Antibody recognition of a DUF503 domain-containing protein

The target is a DUF503 domain-containing protein from Candidatus Glassbacteria.

Target sequence: MVIGVCTFDLYLAGIHSLKAKRGVLKRLKARIISKFNVSVAEVGAQDSWQRSRLAVAVVSNEQRFANQVLSKVSELVVSNGEVALIDQEMTFF

Starting antibody Fv, numbered sequentially along each chain (H: heavy, L: light; target residues carry no prefix): VH: EVQLVESGGGLVQPGGSLRLSCAASGFTSSVNFLHWVRQAPGKGLEWVAYIIMKTGSTSYADSVKGRFTISADTSKNTAYLQMNSLRAEDTAVYYCARFYFDFYSSGDFFIDYWGQGTLVTVSS VL: DIQMTQSPSSLSASVGDRVTITCRASQSISGYLAWYQQKPGKAPKLLIYSDTTLQSGVPSRFSGSRSGTDFTLTISSLQPEDFATYYCQQHSLNFGWTFGQGTKVEIK

Predicted complex (target, then binder):
């Protein structure tokens, strides 16, 4: 059993309230969940309008498959027009 | 010393292609936005595109979407601007510029370092 | 996209004059406005970022202010080296990055 986790450090320019930030993140999380069988949560920078740390986790029998899923999630995040991907870190357990 | 060096400018015919390079050196942070900004002769500044060097996250101005592609080689701290389907209105001096951003600092840092520019002329 | 309307397009002033340049954003961009100076044949130079913060090494005669969607660059006592073109810029990722059309400050 392999658990893959990818953390995404996101910059959200032009956001003027936590409500607007939650809207952006809700849409991003929904798109990720609709395409991939993964768990998604905000795990950092919750008190910032302009920043968010998002974690995505996948369970698999194979590390290669978990890596492929998380890489596809990363491509989706990079292509999102409402966030800029500042950094990411992928870890397997 | 912080330095940005553009290269690859020149004369090209309409419909042609050209690749610009921006080599960055002397920066102390791993989180960098590299921008292309252009200025037509006698005109104002126009933002073209950016790339976040570490992640490859990009954005483009509407005037160049679908024709220009920005990319990076992080091992060389170099960004590239591939310009296809060039038009006369793309004639400009192309500047490379850098934003510094630290995700964890209490404030946003906007450090503006500009290259000297490289001239692109699109003429039949 | 956000439109940045800069005024005036040019002005003439004497050394020692107080100069004011205005930039209006078509939508709110609080915290995402910068001012640049450009001399002929040279790359632009950052003066002000985050609406009001003076860049390191920029003389204190330069200042920035904001009232709603109106942004102002002020030069309190114009010096010979200040004759240049000035641009405002918004850098919000949600609206793209756009410059004002520029204000040329000329010797009277």
């Amino acid at each position: 059993m392999v658990i893959g986790v990818c953390t995404f450090d996101l910059y959200l320019a032009g956001i003027h309230s936590l409500k607007a930030k939650r809207g952006v993140l809700k849409r991003l999380k929904a798109r990720i969940i609709s395409k991939f069988n993964v768990s998604v949560a905000e795990v950092g920078a919750q008190d910032s309008w302009q920043r968010s740390r998002l974690a995505v986790a996948v369970v698999s029998n194979e590390q290669r498959f978990a890596n492929q899923v998380l890489s596809k999630v990363s491509e989706l995040v990079v292509s999102n027009g409402e966030v800029a991907l500042i950094d990411q870190e992928m870890t397997f357990f | 010393e912080v330095q940005l060096v553009e290269s690859g400018g020149g004369l090209v015919q309409p419909g042609g292609s050209l690749r610009l390079s921006c080599a960055a050196s002397g920066f102390t942070s791993s989180v960098n936005f590299l921008h292309w900004v252009r200025q037509a002769p006698g005109k104002g500044l126009e933002w073209v595109a950016y790339i976040i060097m570490k992640t490859g996250s990009t954005s483009y101005a509407d005037s160049v979407k679908g024709r220009f592609t920005i990319s990076a080689d992080t091992s060389k701290n170099t960004a590239y601007l591939q310009m296809n389907s060039l038009r006369a209105e793309d004639t400009a001096v192309y500047y490379c510029a850098r934003f510094y951003f630290d995700f964890y600092s209490s404030g946003d840092f906007f450090i503006d370092y500009w290259g000297q520019g490289t001239l692109v002329t699109v003429s039949s | 996209d956000i439109q940045m309307t800069q005024s005036p397009s040019s002005l003439s002033a004497s050394v020692g004059d107080r100069v004011t340049i205005t930039c209006r954003a078509s939508q709110s961009i609080s915290g995402y406005l910068a001012w640049y100076q450009q001399k002929p044949g040279k790359a632009p130079k950052l003066l002000i970022y985050s609406d009001t913060t003076l860049q390191s090494g920029v003389p204190s005669r330069f200042s920035g202010s904001r009232s709603g969607t109106d942004f102002t660059l002020t030069i309190s006592s114009l010096q010979p080296e200040d004759f240049a073109t000035y641009y405002c810029q918004q850098h919000s990722l949600n609206f793209g990055w756009t410059f004002g059309q520029g204000t040329k400050v000329e010797i009277k």

All structures and rankings here are computed predictions, with no affinity measurements behind them.

The first variant, H:S57Q/H:G107S, ranks far higher than the starting design and becomes the template. In CDR-H2, H:Ser57 only grazes the target, whereas the longer glutamine rests on Val78 and Ala84 and hydrogen bonds to the backbone of Val83 and Leu85. Its amide, able both to donate and to accept, suits exposed backbone. Position H:107 stays marginal to Arg51, so the glutamine is the likelier contributor.

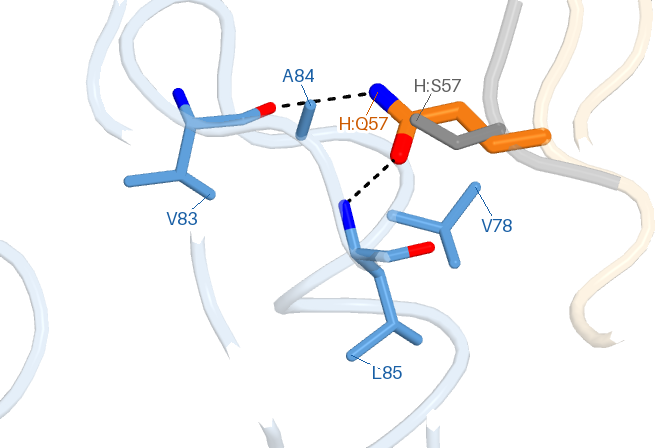
H:S57Q beside Val78, Val83, Ala84 and Leu85, with the old side chain gray, the new one orange and target residues blue. These views use one predicted model apiece and draw its polar contacts as dashes; the text counts only contacts that most of the models share.

H:T55W/H:F101E/H:D102E/H:F103D ranks far lower. In the template, H:Thr55 hydrogen bonds to the Leu85 backbone, while in CDR-H3, H:Phe101 lies against Tyr11, Arg51 and Ile86, and H:Phe103 covers Asp9, Ala45, Arg51 and Ser52. The variant has no reliable modelled pose, but trading both rings for acids plausibly strips away important packing.

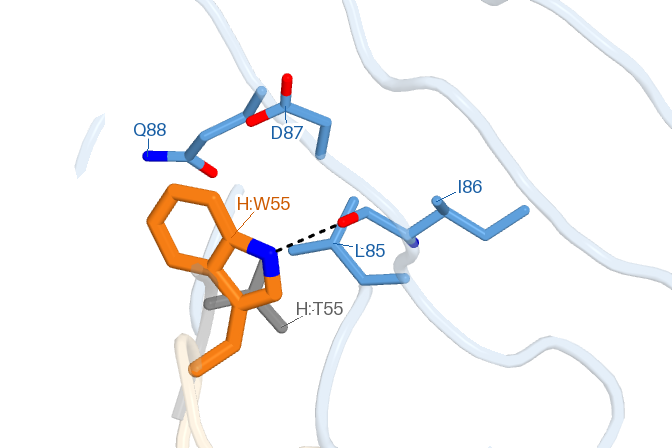
H:T55W near Leu85, Ile86, Asp87 and Gln88.

With H:K54I/H:F103K/H:D108Q, the design falls far below the template. Isoleucine touches Asp87 and Gln88 but cannot keep the salt bridge from H:Lys54 to Asp87. H:Lys103 pairs with Asp87 and Glu89, yet abandons the ring's seat on Ala45, Arg51 and Ser52 and brings positive charge close to Arg53. The pose shifts, and H:Thr55 loses its bond to Leu85. The new ion pairs apparently do not compensate.

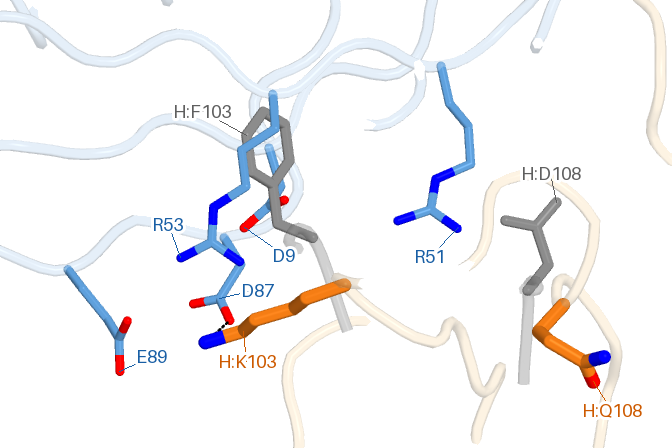
H:F103K/H:D108Q near Asp9, Arg51, Arg53, Asp87 and Glu89, with the old binder laid onto the new pose.

The variant H:Q57S/H:S106P/L:S92Q/L:N94G also ranks far lower. Restoring serine at H:57 gives up the bonds to Val83 and Leu85 and the packing on Val78 and Ala84. The other positions have little contact before or after, which points to the glutamine, although proline and glycine could also alter the loops.

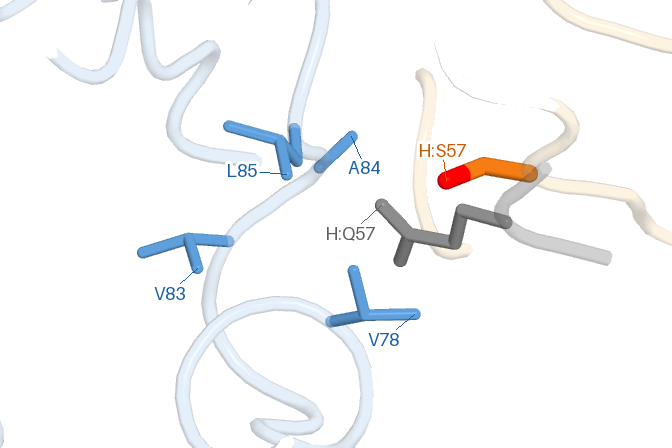
H:Q57S beside Val78, Val83, Ala84 and Leu85.

H:V31L/H:F101R/H:F103N/H:D108L drops far down the ranking. No dependable pose emerges. H:Val31 and H:Asp108 offer little contact to lose, so suspicion again falls on the two phenylalanines, particularly as H:Arg101 would introduce a positive charge where the ring meets Arg51.

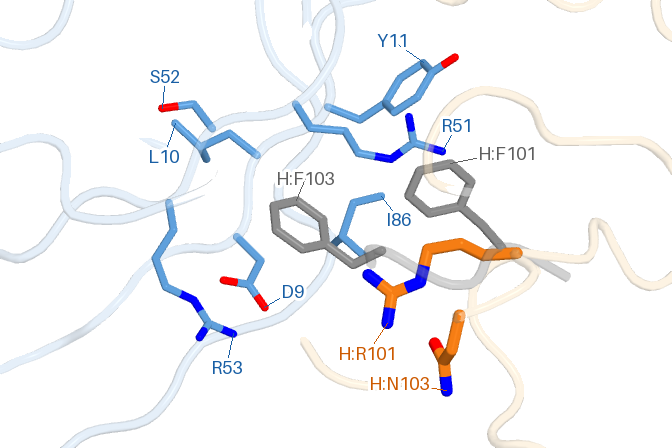
H:F101R/H:F103N near Asp9, Tyr11, Arg51, Arg53 and Ile86, with the variant laid onto the template's pose.

H:D102E/H:Y104Q/H:F109D/L:N94L ranks higher and is the new template. In CDR-L3, leucine replaces a barely engaged asparagine and settles against Tyr11, Ala13, Val83 and Ala84, a largely nonpolar patch suited to it. H:Asp109, replacing a ring with no steady contact, hydrogen bonds to Tyr11 and forms a salt bridge with Arg51, which the H:Glu102 backbone also engages. Together these gains seem to outweigh losing the hydrogen bond and packing between H:Tyr104 and Arg53.

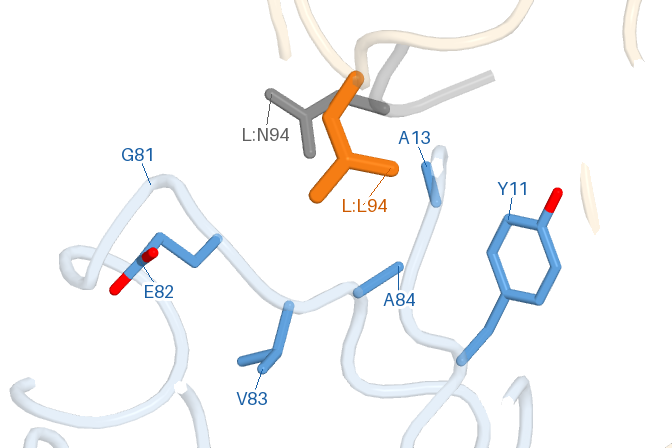
L:N94L among Tyr11, Ala13, Gly81, Glu82, Val83 and Ala84.

A lower rank follows from H:Q57F/L:F95S. Phenylalanine at H:57 covers Val78, Ala84 and Leu85 but has no polar group to bond with the backbone, and neighboring packing on Ala84 is lost. Since L:Phe95 only brushes Gly81, the likely lesson is that nonpolar bulk cannot stand in for the amide.

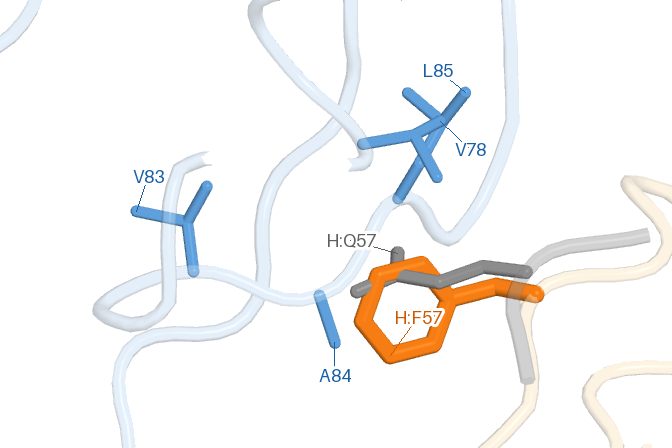
H:Q57F against Val78, Val83, Ala84 and Leu85.

H:F99Q/H:Q104W/L:S92N ranks about level with the template, which is retained. Tryptophan adds packing on Ala45 and Arg53, while H:99 loses a faint contact with Tyr11. L:Asn92 leans on Ala13, but the main-chain bond from L:Ser92 to Gly14 disappears, as does that from H:Glu102 to Arg51. Gains and losses may simply cancel.

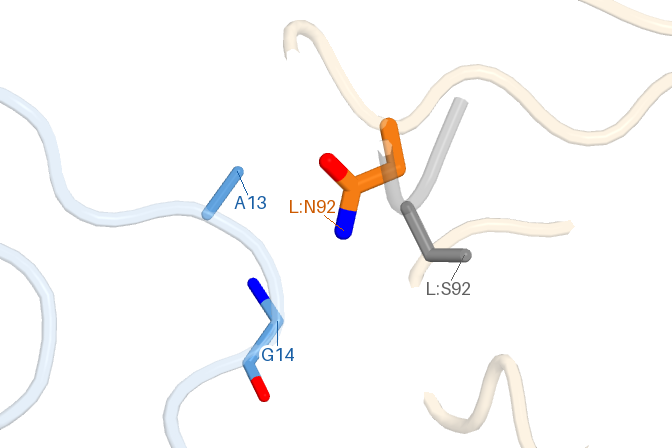
L:S92N beside Ala13 and Gly14, with the old binder laid onto the new pose.

The combination H:S106D/H:D109P/L:S30T ranks higher and takes over as the template. Proline keeps the packing on Tyr11 but gives up the aspartate's hydrogen bond and salt bridge. H:Asp106 only skims Arg51, and L:Thr30 preserves the serine's backbone bond to His16. These contacts do not explain the gain; proline may steady CDR-H3 in a suitable shape.

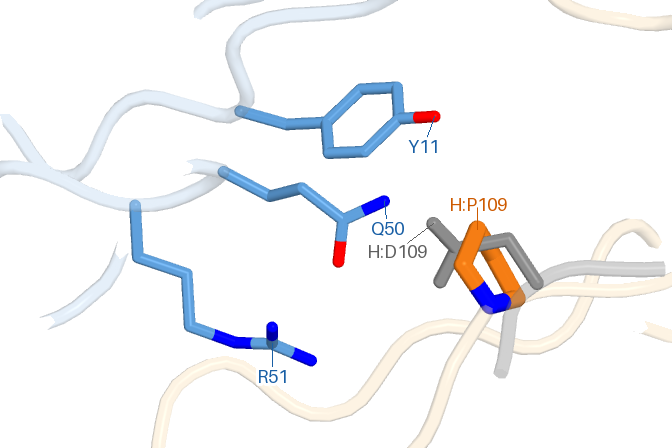
H:D109P near Tyr11, Gln50 and Arg51.

H:F103W/H:P109Y/L:L93W/L:F95H ranks lower. H:Trp103 retains the phenylalanine's contacts, reaches Ile86 and bonds to the Leu10 backbone. L:Trp93 spreads over Tyr11, Ala13 and Ala84, H:Tyr109 still meets Tyr11, and L:95 stays clear of the target. However, hydrogen bonds vanish from H:Glu102 to Arg51, L:Thr30 to His16 and L:Tyr32 to Gly14. The larger rings may buy their packing by displacing neighbors.

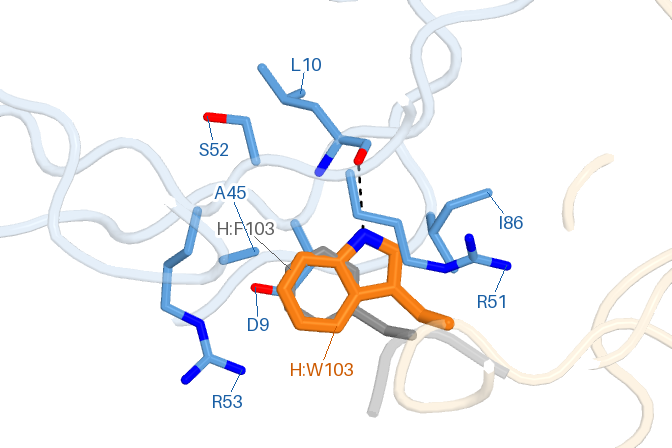
H:F103W among Asp9, Leu10, Ala45, Arg51, Ser52, Arg53 and Ile86.

For H:F101R/H:S105L/L:S28G the rank is far lower, and the pose cannot be placed with confidence. In the template, H:Ser105 bonds to Arg51 through its backbone and L:Ser28 scarcely reaches His16. H:Phe103 is unchanged this time, strengthening the inference that the surface formed by Tyr11, Arg51 and Ile86 needs a nonpolar partner at H:101.

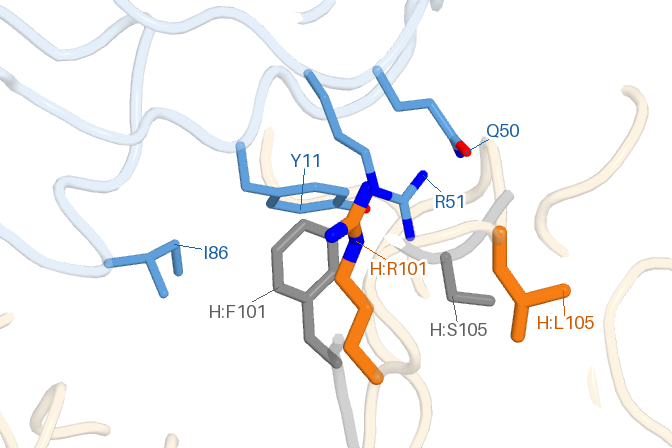
H:F101R/H:S105L near Tyr11, Gln50, Arg51 and Ile86, with the variant laid onto the template's pose.

H:P109D/L:Y32R comes out below the template. In CDR-L1, L:Tyr32 packs against Gly14 and His16 and hydrogen bonds to Gln50 and the backbone of Gly14 and Ile15. Arginine keeps only the Gln50 bond. The restored H:Asp109 regains its bond to Tyr11 but not its salt bridge. Either the weaker hold on the target loop or the loss of proline could be responsible.

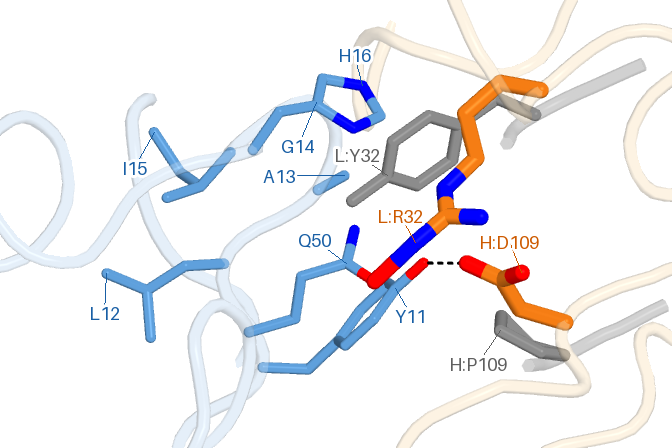
L:Y32R/H:P109D near Tyr11, Gly14, Ile15, His16 and Gln50.

The mutations H:Q57I/H:F110L/L:Y32L/L:H91L rank far lower. H:Ile57 still touches Val78 and Leu85, and L:Leu32 lies on Ala13 and Gly14, but neither side chain can hydrogen bond. The link from L:Ser92 to Gly14 goes too. With H:110 and L:91 making little or no contact, losing polar anchors on both chains is the probable cause.

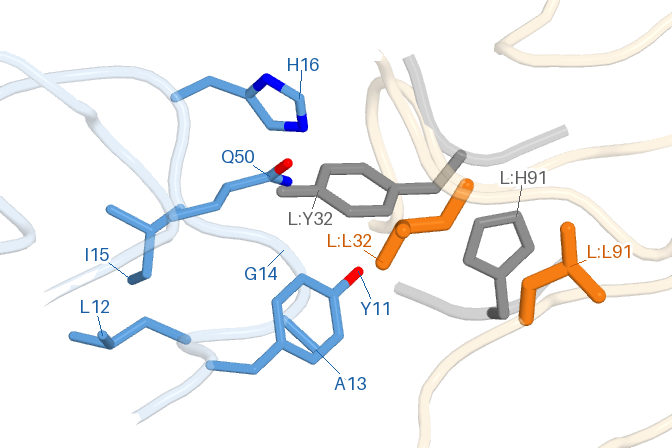
L:Y32L/L:H91L near Tyr11, Ala13, Gly14, Ile15, His16 and Gln50.

H:F33L/H:K54Y lands far beneath the template. The smaller leucine in CDR-H1 loses the phenylalanine's contact with Ile86, and tyrosine exchanges the Asp87 salt bridge for packing and a hydrogen bond at Gln88. Both mutations loosen the hold on the same target strand, so their effects cannot be separated.

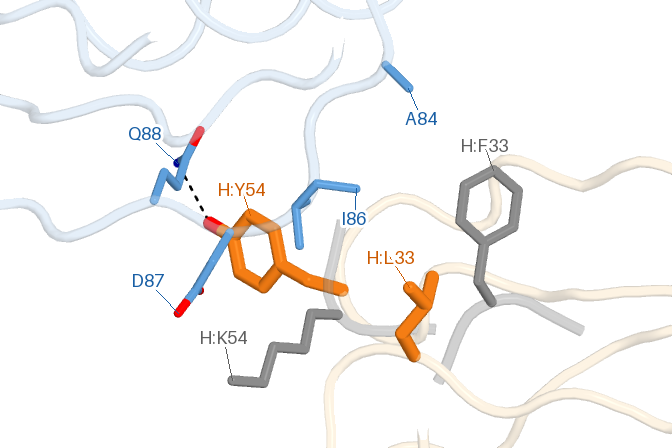
H:F33L/H:K54Y beside Ala84, Ile86, Asp87 and Gln88.

The pair H:F103H/L:T30L ranks lower. Histidine hydrogen bonds to Asp9 and touches Ile86, but gives up the broad packing that extends from Ala45 across Arg51 to Arg53, along with the backbone bond to Arg51. L:Leu30 rests on His16 without the former hydrogen bond. A smaller, more polar ring at H:103 seems a poor match, though the light-chain mutation may share the cost.

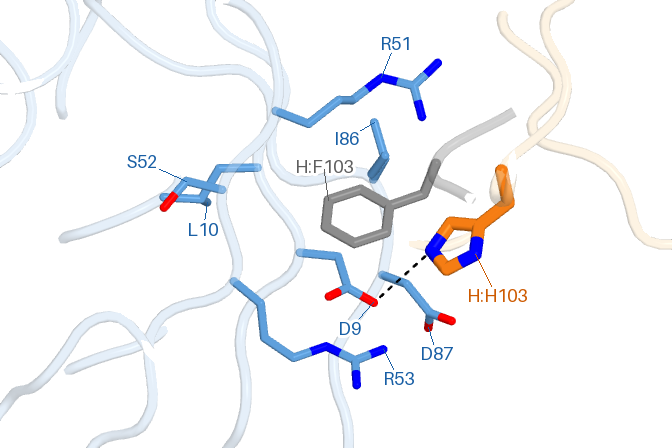
H:F103H near Asp9, Arg51, Ser52, Arg53, Ile86 and Asp87.

H:Q57H/H:F103Y likewise ranks lower. Histidine keeps the bond to Leu85 but engages the backbone of Val78 in place of Val83. Tyrosine gains a bond to the Ser52 backbone while losing packing on Ala45, Ser52 and Arg53. Even these modest mutations appear to fit less well, despite new bonds elsewhere to Ser48 and Gln50.

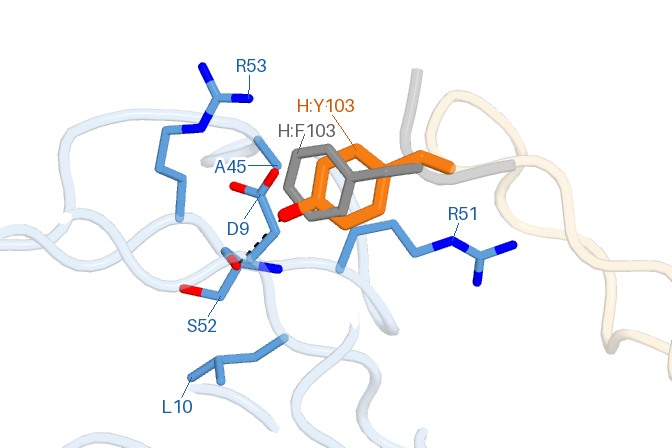
H:F103Y among Asp9, Ala45, Arg51, Ser52 and Arg53.

The best design overall is the template carrying H:S57Q/H:D102E/H:Y104Q/H:S106D/H:G107S/H:F109P/L:S30T/L:N94L. It ranks far higher than the start, and its predicted interface is moderately confident.

Final sequence: VH: EVQLVESGGGLVQPGGSLRLSCAASGFTSSVNFLHWVRQAPGKGLEWVAYIIMKTGQTSYADSVKGRFTISADTSKNTAYLQMNSLRAEDTAVYYCARFYFEFQSDSDPFIDYWGQGTLVTVSS VL: DIQMTQSPSSLSASVGDRVTITCRASQSITGYLAWYQQKPGKAPKLLIYSDTTLQSGVPSRFSGSRSGTDFTLTISSLQPEDFATYYCQQHSLLFGWTFGQGTKVEIK

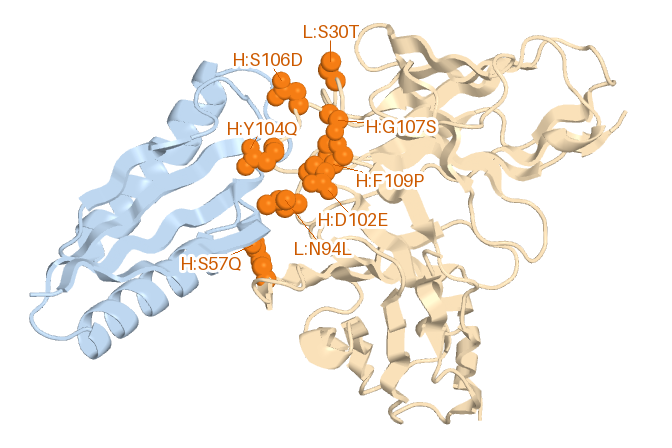
The whole final complex, with the target pale blue, the binder pale orange and side chains that differ from the start as orange spheres.

The predictions favor a binder that combines fitted packing with hydrogen bonds to the target's backbone, though every inference rests on mutations made in groups. Along the stretch from Val83 to Asp87, they favor glutamine at H:57 and threonine at H:55 for the backbone, phenylalanine at H:33 for Ile86, and lysine at H:54 for Asp87. Phenylalanines at H:101 and H:103 cover the surface around Tyr11 and Arg51, with proline at H:109 against Tyr11. On the light chain, leucine at L:94 suits the nonpolar patch around Ala13 and Val83, and tyrosine at L:32 holds the loop from Gly14 to His16. The predictions disfavor charged side chains in place of the H:101 and H:103 rings, nonpolar replacements for hydrogen-bonding anchors, and extra bulk that comes at the expense of existing backbone bonds.